Side-chain replacements in a nanobody against a YecA family protein

The surface we are looking at is mostly helical, with hydrophobic side chains lying among acidic and polar ones, and a loop joining its two main helical stretches. It belongs to a YecA family protein from Gammaproteobacteria, and the binder that covers it is a nanobody.

Here is the target, which may be one domain of the protein: MATALPDHDDIADLFVRLGALYPPAELHGFFVGQVVVGERIDEKQLREQAAQLLDVDSFGDADWPHLLRLYQVAVEQLGGDIGAMTLFLPGDDVDLDQRVSAVGSWCQGFLTGFAMAGKQREKNEGAQQYSTTVSEVLTDIAAISQAGLDTEQSEEAERQFSELVSYLEMAVVSVFVECCSQARRAGEHPAPKQVH

And here is the starting nanobody: EVQLVESGGGVVQPGGSLRLSCAASGFTVSSHIMSWVRQAPGKGPEWVSSIFAAFGGTLYADSVKGRFTISRDNSKNTLYLQMNSLRPEDTALYYCARDLVLSSSGRGDYSSQGTLVTVSS

Folding the sequences together gives this model.
Amino acid sequence: MATALPDHDDIADLFVRLGALYPPAELHGFFVGQVVVGERIDEKQLREQAAQLLDVDSFGDADWPHLLRLYQVAVEQLGGDIGAMTLFLPGDDVDLDQRVSAVGSWCQGFLTGFAMAGKQREKNEGAQQYSTTVSEVLTDIAAISQAGLDTEQSEEAERQFSELVSYLEMAVVSVFVECCSQARRAGEHPAPKQVH
Amino acid sequence: EVQLVESGGGVVQPGGSLRLSCAASGFTVSSHIMSWVRQAPGKGPEWVSSIFAAFGGTLYADSVKGRFTISRDNSKNTLYLQMNSLRPEDTALYYCARDLVLSSSGRGDYSSQGTLVTVSS
């Protein structure tokens, strides 16, 4: 069964009802940032962290499974045979400036989740040594998260946006491979299938 | 203090080549996304190319793909734009900027003054 992200409009409507301070893309980035570090987190802790991120008191039992699905899909996508992932963004029918803003929010969430899980892993396994590749990807993600983006709609801007998203998706998979190889065993590398 | 100083502009005939340089100080070019932007007379800024920190990743505007190459030399802290097969429509003021420049405001923060490239027969 192919793993699918929930409908973005459904999650956006839920965020409005919750009074969430940040967009759905930021939560997805936060979850992916945690997943790539490879630190195990129980569902209760994850629920509490998500509530803190979104500045909401708590989630109801009817709402949380829909948010948890974002985390579960990230685990399934990154851990699958192909090793690929998809950013959770507004659909192509949404204005480009809003989609670009969502990518910035996604990057902000990713950095927060990566840092939080990294600190937890450090407590459990000791100091982590990240490769030059991981550091460079984090640098690119930080730059994208800080970009002020007044983007006019055009076919070229759409292609540039698509290439940026593709770059991020590839870069995040690379971070996952690096961090999870180091977490598991010295000298052991996962042999992911190449995707063109 | 962050500074970007560009050079290499000039007048060239169609089909010719130029290489622009952008020397950086106050930060390390390898630690940032770097961009080239151009502004033709009477027009707004047009993004040309960017280079990422990771993987040597590059992006190009459709109008320059296959003709222009962005690169950097980290030992010299310098960004380059190699421009081949130049056309009259490439005539513009070219400047470099730190970070991804997707907006018309790219001259306000951490950008160079610009070097003029004129392509005329």

Every structure and every effect on binding comes from computation, and none has been measured. Numbering runs sequentially along each chain, without an antibody scheme. Each variant is made from the current lead, the best design so far, and compared with it.

1. We begin in the binder's CDR2 loop with p.Ala54Trp, and predicted affinity falls sharply. Ala54 rests against the target's Glu136 and Val137, while its backbone hydrogen-bonds to Asp140. With tryptophan, the nanobody cannot be placed reliably, so we have no new contacts to read. A loop lying this close to a helix probably has no room for an indole ring.

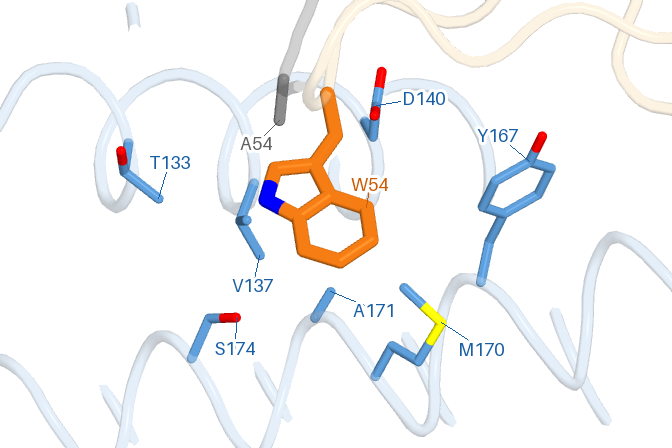
Here is p.Ala54Trp, with the old side chain gray, the new one orange, and target residues, including Val137, Asp140 and Tyr167, blue. Here and below, any dashes link polar atoms that lie close in one sampled model; the description keeps to bonds found in a majority of the models.

2. Next door, p.Phe55Ile is predicted to be strongly deleterious. The binder's Phe55 spans both helical stretches of the target, touching Thr133 and Val137 on one, and Tyr167, Met170, Ala171 and Ser174 on the other. The variant gives no trustworthy complex. Isoleucine is hydrophobic too, but it is shorter and branched, and presumably cannot cover the patch as a flat ring does.

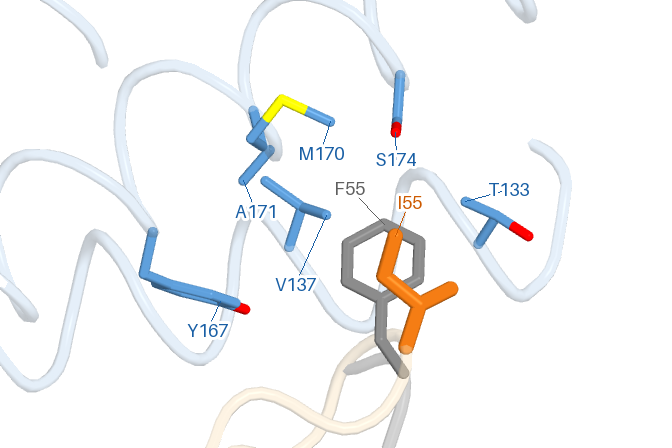
The replacement p.Phe55Ile is shown with the target's Thr133, Val137, Tyr167, Met170, Ala171 and Ser174.

3. With p.Ala53Pro, also in CDR2, predicted affinity decreases greatly. Ala53 touches the target's Glu136 and makes a backbone hydrogen bond to Asp140, whereas the variant's position on the target is uncertain. Remember that proline has no amide hydrogen and restricts the backbone. Either property could upset the loop's approach to that aspartate.

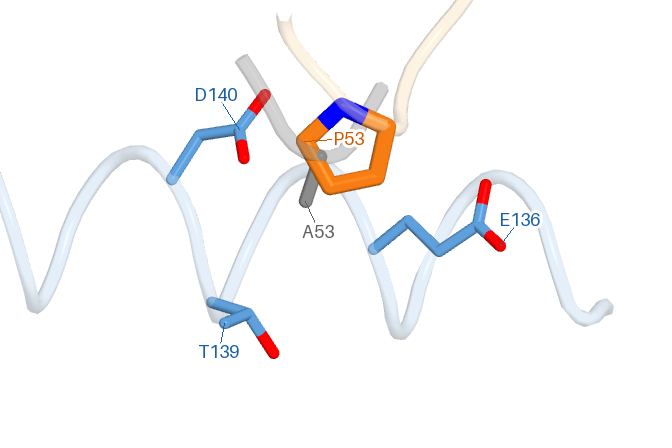
We see p.Ala53Pro beside the target's Glu136, Thr139 and Asp140.

4. At the same position, p.Ala53Trp is predicted to be very harmful. Tryptophan keeps the amide hydrogen, yet alanine's contacts with the target's Glu136 and Asp140 give way to a complex too uncertain to interpret. An available backbone donor is apparently not enough, and bulk is the likely problem here.

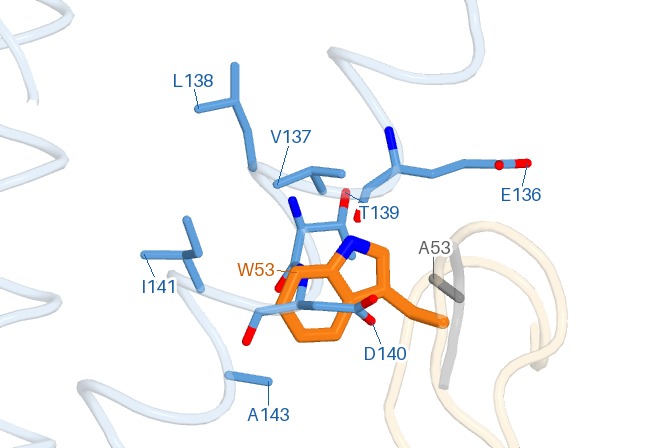
The p.Ala53Trp variant is laid onto the earlier design's pose, near target residues including Glu136, Thr139 and Asp140.

5. Back at binder position 54, we try p.Ala54Thr, and predicted affinity falls steeply. No dependable arrangement emerges to replace alanine's fit against the target's Glu136, Val137 and Asp140. Threonine adds only a methyl and a hydroxyl, so taken with the tryptophan result, this suggests a very tight space.

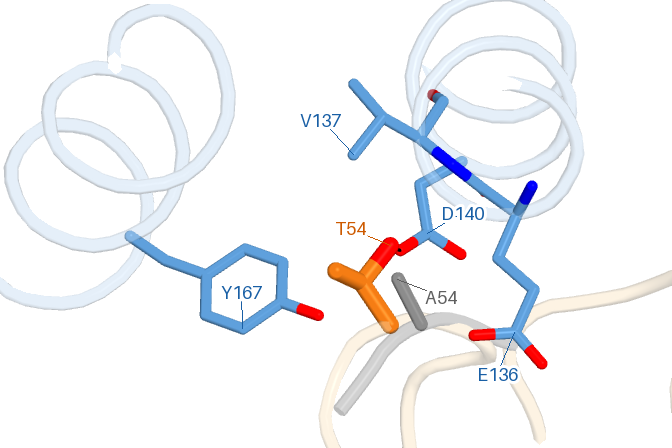
This view shows p.Ala54Thr with the target's Glu136, Val137, Asp140 and Tyr167.

6. Over in CDR1, p.Ile33Trp is predicted to be highly deleterious. The binder's Ile33 makes a hydrophobic contact with the target's Ala143, and with tryptophan the binding geometry is unresolved. The small alanine probably lets the helix come close, leaving space for an aliphatic side chain but not for a double ring.

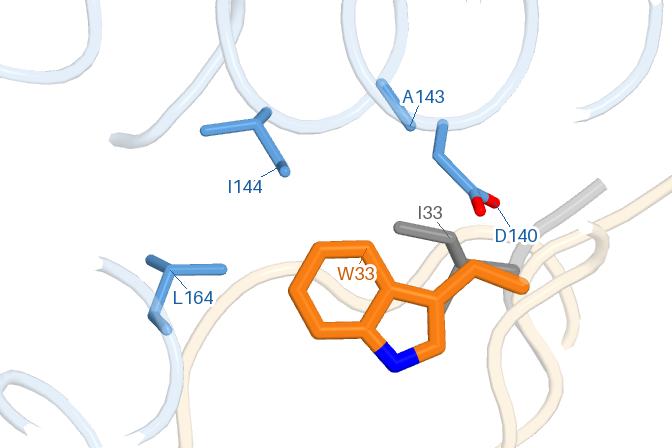
Around p.Ile33Trp are the target's Asp140, Ala143, Ile144 and Leu164.

7. Now take p.Phe52Asn, in CDR2: predicted affinity decreases by a wide margin. Phe52 lies against the target's Asp140, Leu164 and Tyr167, while the asparagine variant finds no convincing placement. A small polar amide is presumably a poor partner for leucine and a tyrosine ring. The starting design is still the current lead.

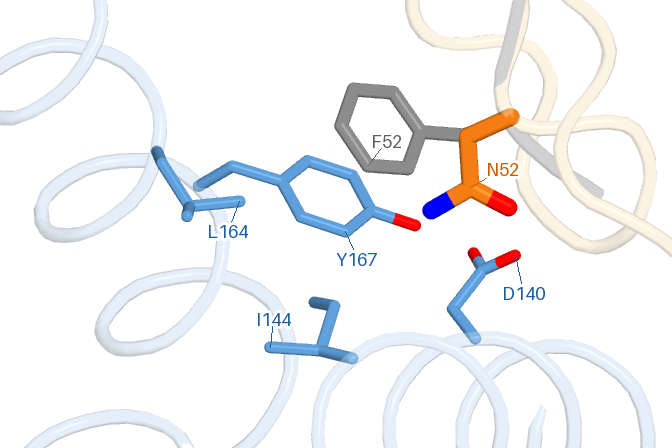
The p.Phe52Asn variant is superimposed on the earlier design's pose, with the target's Asp140, Ile144, Leu164 and Tyr167.

8. In CDR3 we try p.Ser104Gly, and predicted affinity rises sharply. Ser104 has no consistent partner on the target, and glycine only grazes the target's Glu152. The new contacts appear elsewhere: the binder's Ile33, Leu102 and Ser103 now meet the target's Ile144, Thr151 and Ala157, respectively. Glycine allows backbone angles that other residues disfavor, so it may let its neighbors settle more closely. This variant becomes the current lead.

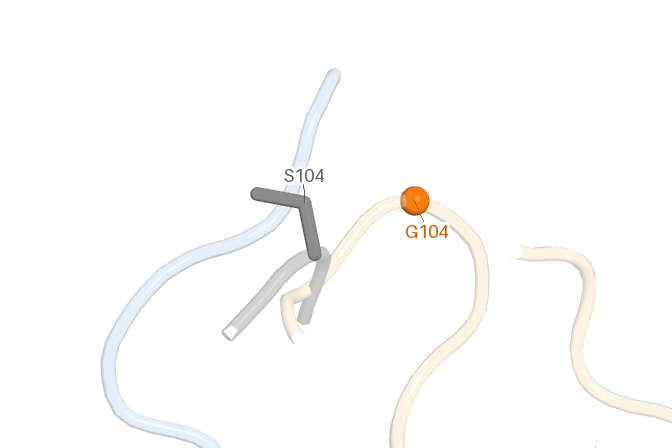
For p.Ser104Gly, the old binder is laid onto the new pose, and no target residue is near enough to draw.

9. Here p.Phe55Val in CDR2 comes with p.Gly104Tyr in CDR3, and the pair is predicted to be harmful. Phe55 covers the target's Thr133, Val137, Tyr167, Ala171 and Ser174, whereas valine merely brushes Glu136. Tyr104 hardly reaches the target's Asp150 and Glu152, and the binder's Leu102 loses Thr151. Losing the ring and losing glycine's flexibility could both matter, but we cannot separate them. Neither replacement is kept.

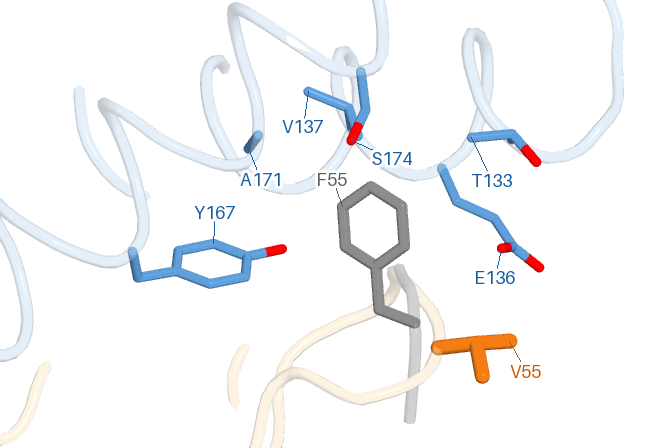
Of this pair, p.Phe55Val is shown, with target residues including Glu136, Val137 and Tyr167.

10. The CDR3 replacement p.Ser103Trp is predicted to be beneficial. Ser103 touches the target's Ala157 and hydrogen-bonds through its backbone to Gln160. Tryptophan reaches the target's Val100, Gly148, Leu149, Gln160, Phe161 and Leu164, with a hydrogen bond to Gln160 and a backbone-to-backbone one with Asp150. It seems to fill a largely hydrophobic hollow between loop and helix. Elsewhere, the binder's Asp62 gains packing against Glu156, while its Ile33, Trp47 and Ala53 lose the target's Ile144, Gln160 and Thr139, respectively. We carry Trp103 forward alongside Gly104.

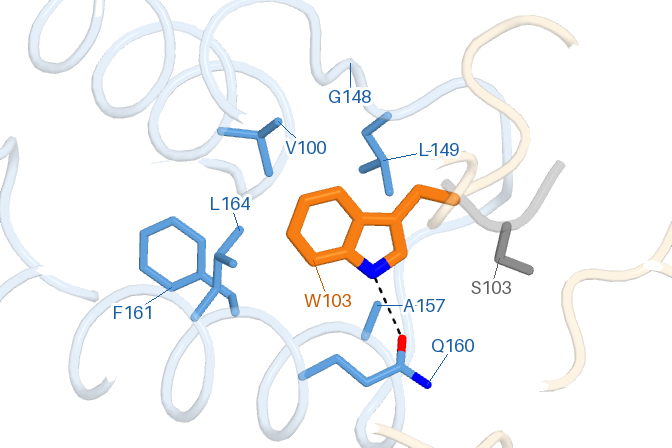
For p.Ser103Trp, the old binder is laid onto the new pose, among target residues including Val100, Leu149, Gln160 and Phe161.

11. When we combine p.Ile33Leu in CDR1 with p.Gly106Tyr in CDR3, predicted affinity increases. Ile33 touches the target's Asp140 and Ala143 at this stage, and leucine keeps only Ala143. Binder position 106 has no persistent contact before or after, although neighboring Arg107 now leans on the target's Gln146. These contacts do not clearly explain the gain, and neither replacement can take the credit alone. Both enter the current lead.

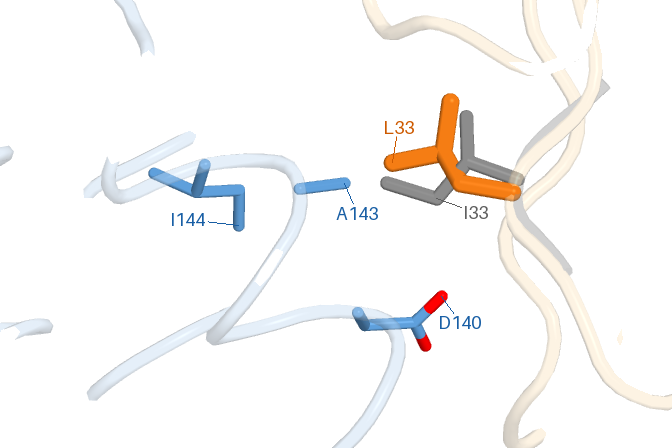
Here p.Ile33Leu appears with the target's Asp140, Ala143 and Ile144.

12. Returning to CDR3, p.Trp103Val is predicted to be deleterious. Tryptophan's broad packing and its hydrogen bonds to the target's Asp150 and Gln160 give way to glancing contacts along the target loop, from Gly148 to Thr151. The binder's Val101 picks up Ala143 and Ile144, its Trp47 regains Gln160, and its Leu100 loses Ile144. Valine, like serine, is probably too short for the hollow, so tryptophan stays.

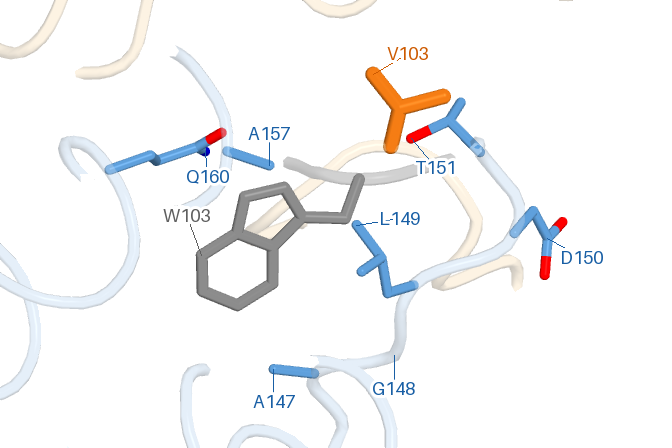
We see p.Trp103Val with the target's Ala147 through Thr151, Ala157 and Gln160.

13. With p.Phe52Ser in CDR2, predicted affinity falls a long way. In the current lead, Phe52 still sits against the target's Asp140, Leu164 and Tyr167, but with serine the docking is unreliable. As with asparagine, the likely cost is the loss of a broad nonpolar surface between the helices.

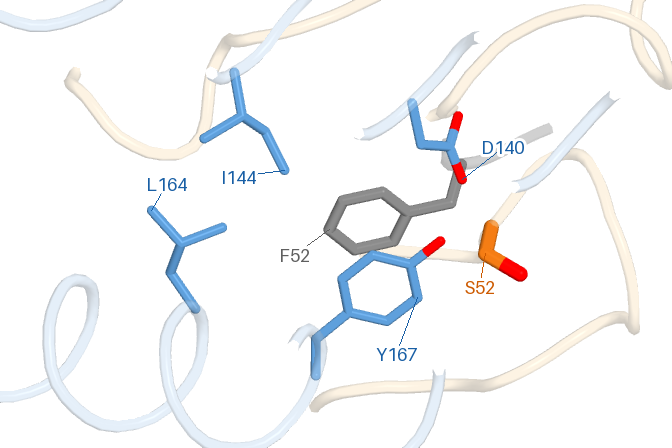
The target's Asp140, Ile144, Leu164 and Tyr167 are drawn around p.Phe52Ser.

14. At that same position, p.Phe52Trp is predicted to be severely harmful. The variant cannot be positioned with confidence, so we cannot say whether any of phenylalanine's contacts with the target's Asp140, Leu164 and Tyr167 survive. Aromatic character alone seems insufficient, and the site probably selects for size and shape as well.

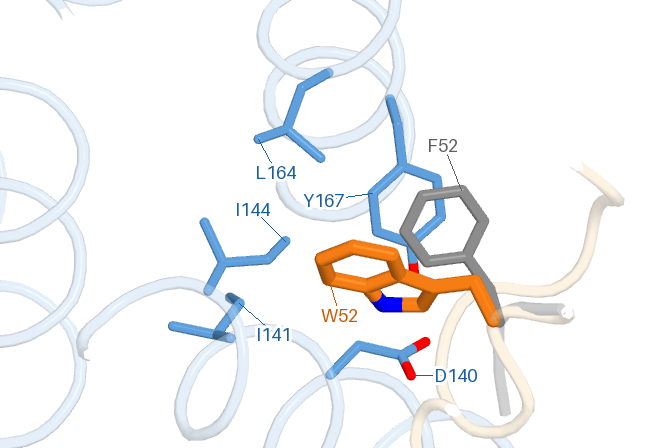
The p.Phe52Trp variant is overlaid on the earlier design's pose, with target residues including Asp140, Leu164 and Tyr167.

15. One residue along, we try p.Ala53Arg, and predicted affinity decreases steeply. Arginine keeps alanine's contact with the target's Glu136 and the backbone bond to Asp140, and adds packing and a hydrogen bond to Thr139. The binder's Trp47 and Phe52 gain Gln160 and Ile144, respectively, and its Lys65 forms a salt bridge with Glu163. However, its Leu100 loses Ile144, and Trp103 loses the backbone bond with the target's Asp150. Accommodating arginine may unsettle CDR3, but the contacts do not account for so large a decrease. We keep alanine.

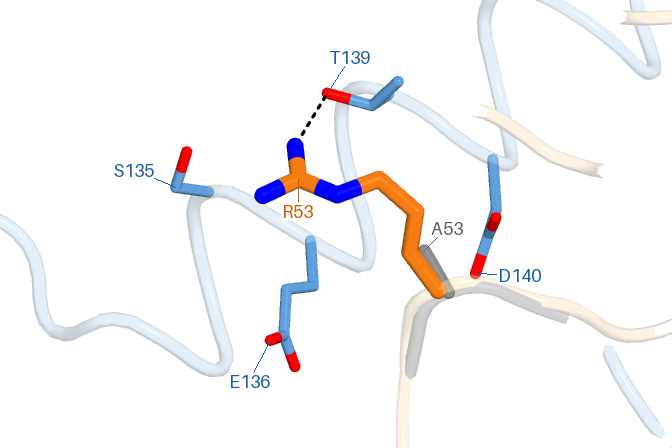
This view places p.Ala53Arg beside the target's Ser135, Glu136, Thr139 and Asp140.

16. Together, p.Ser31Lys in CDR1 and p.Phe52Ile in CDR2 are predicted to be strongly deleterious. In the current lead, Ser31 hydrogen-bonds through its backbone to the target's Thr139, and Phe52 meets Asp140, Leu164 and Tyr167. The variant yields no credible interface. The other results at position 52 make isoleucine a suspect, but lysine is never tested alone, and neither is retained.

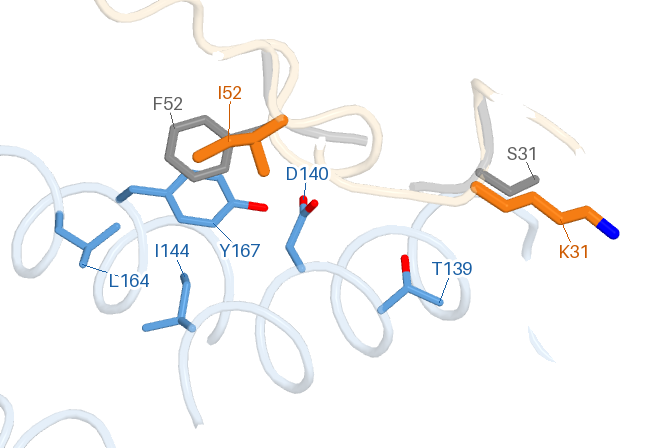
The variant with p.Ser31Lys and p.Phe52Ile is laid onto the earlier design's pose, near target residues including Thr139, Asp140 and Tyr167.

The best design overall is therefore variant 11, which carries p.Ile33Leu, p.Ser103Trp, p.Ser104Gly and p.Gly106Tyr. Its predicted affinity is far above that of the start, and its interface is modelled with confidence.

Here is its sequence: EVQLVESGGGVVQPGGSLRLSCAASGFTVSSHLMSWVRQAPGKGPEWVSSIFAAFGGTLYADSVKGRFTISRDNSKNTLYLQMNSLRPEDTALYYCARDLVLWGSYRGDYSSQGTLVTVSS

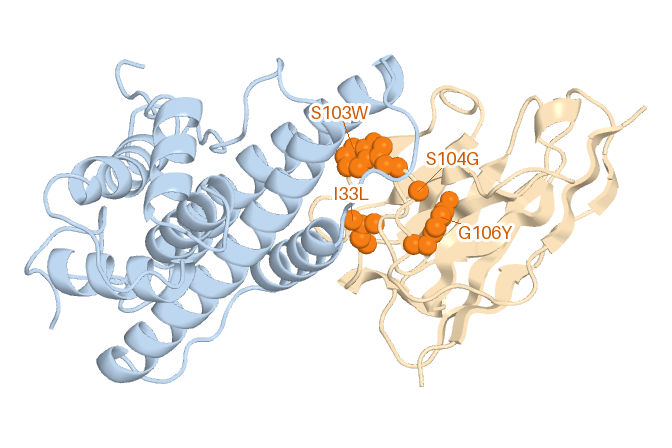
The whole final complex shows the target in pale blue and the binder in pale orange, with side chains that differ from the start as orange spheres.

So what does this target want from a binder? The predictions favor well-fitted aromatic side chains: Phe52 against the target's Leu164 and Tyr167, Phe55 across the patch around Val137 and Ala171, and Trp103 among Val100, Leu149 and Phe161. Between the phenylalanines, they favor small alanines at binder positions 53 and 54, whose backbone hydrogen-bonds to the target's Asp140.

Around that core, they favor glycine at binder position 104, probably for its flexibility, and a medium aliphatic side chain at 33, with Leu33 and Tyr106 supported only as a pair. Polar contacts complete the modelled interface, including the binder's Asp62 with the target's Arg159 and its Ser105 with the target's backbone, though neither position is varied here.

The predictions argue against proline or bulky residues at binder position 53, threonine or tryptophan at 54, tryptophan at 33 or 52, and smaller substitutes for the aromatics at 52, 55 and 103. On this surface, they favor matching each side chain to the space it faces.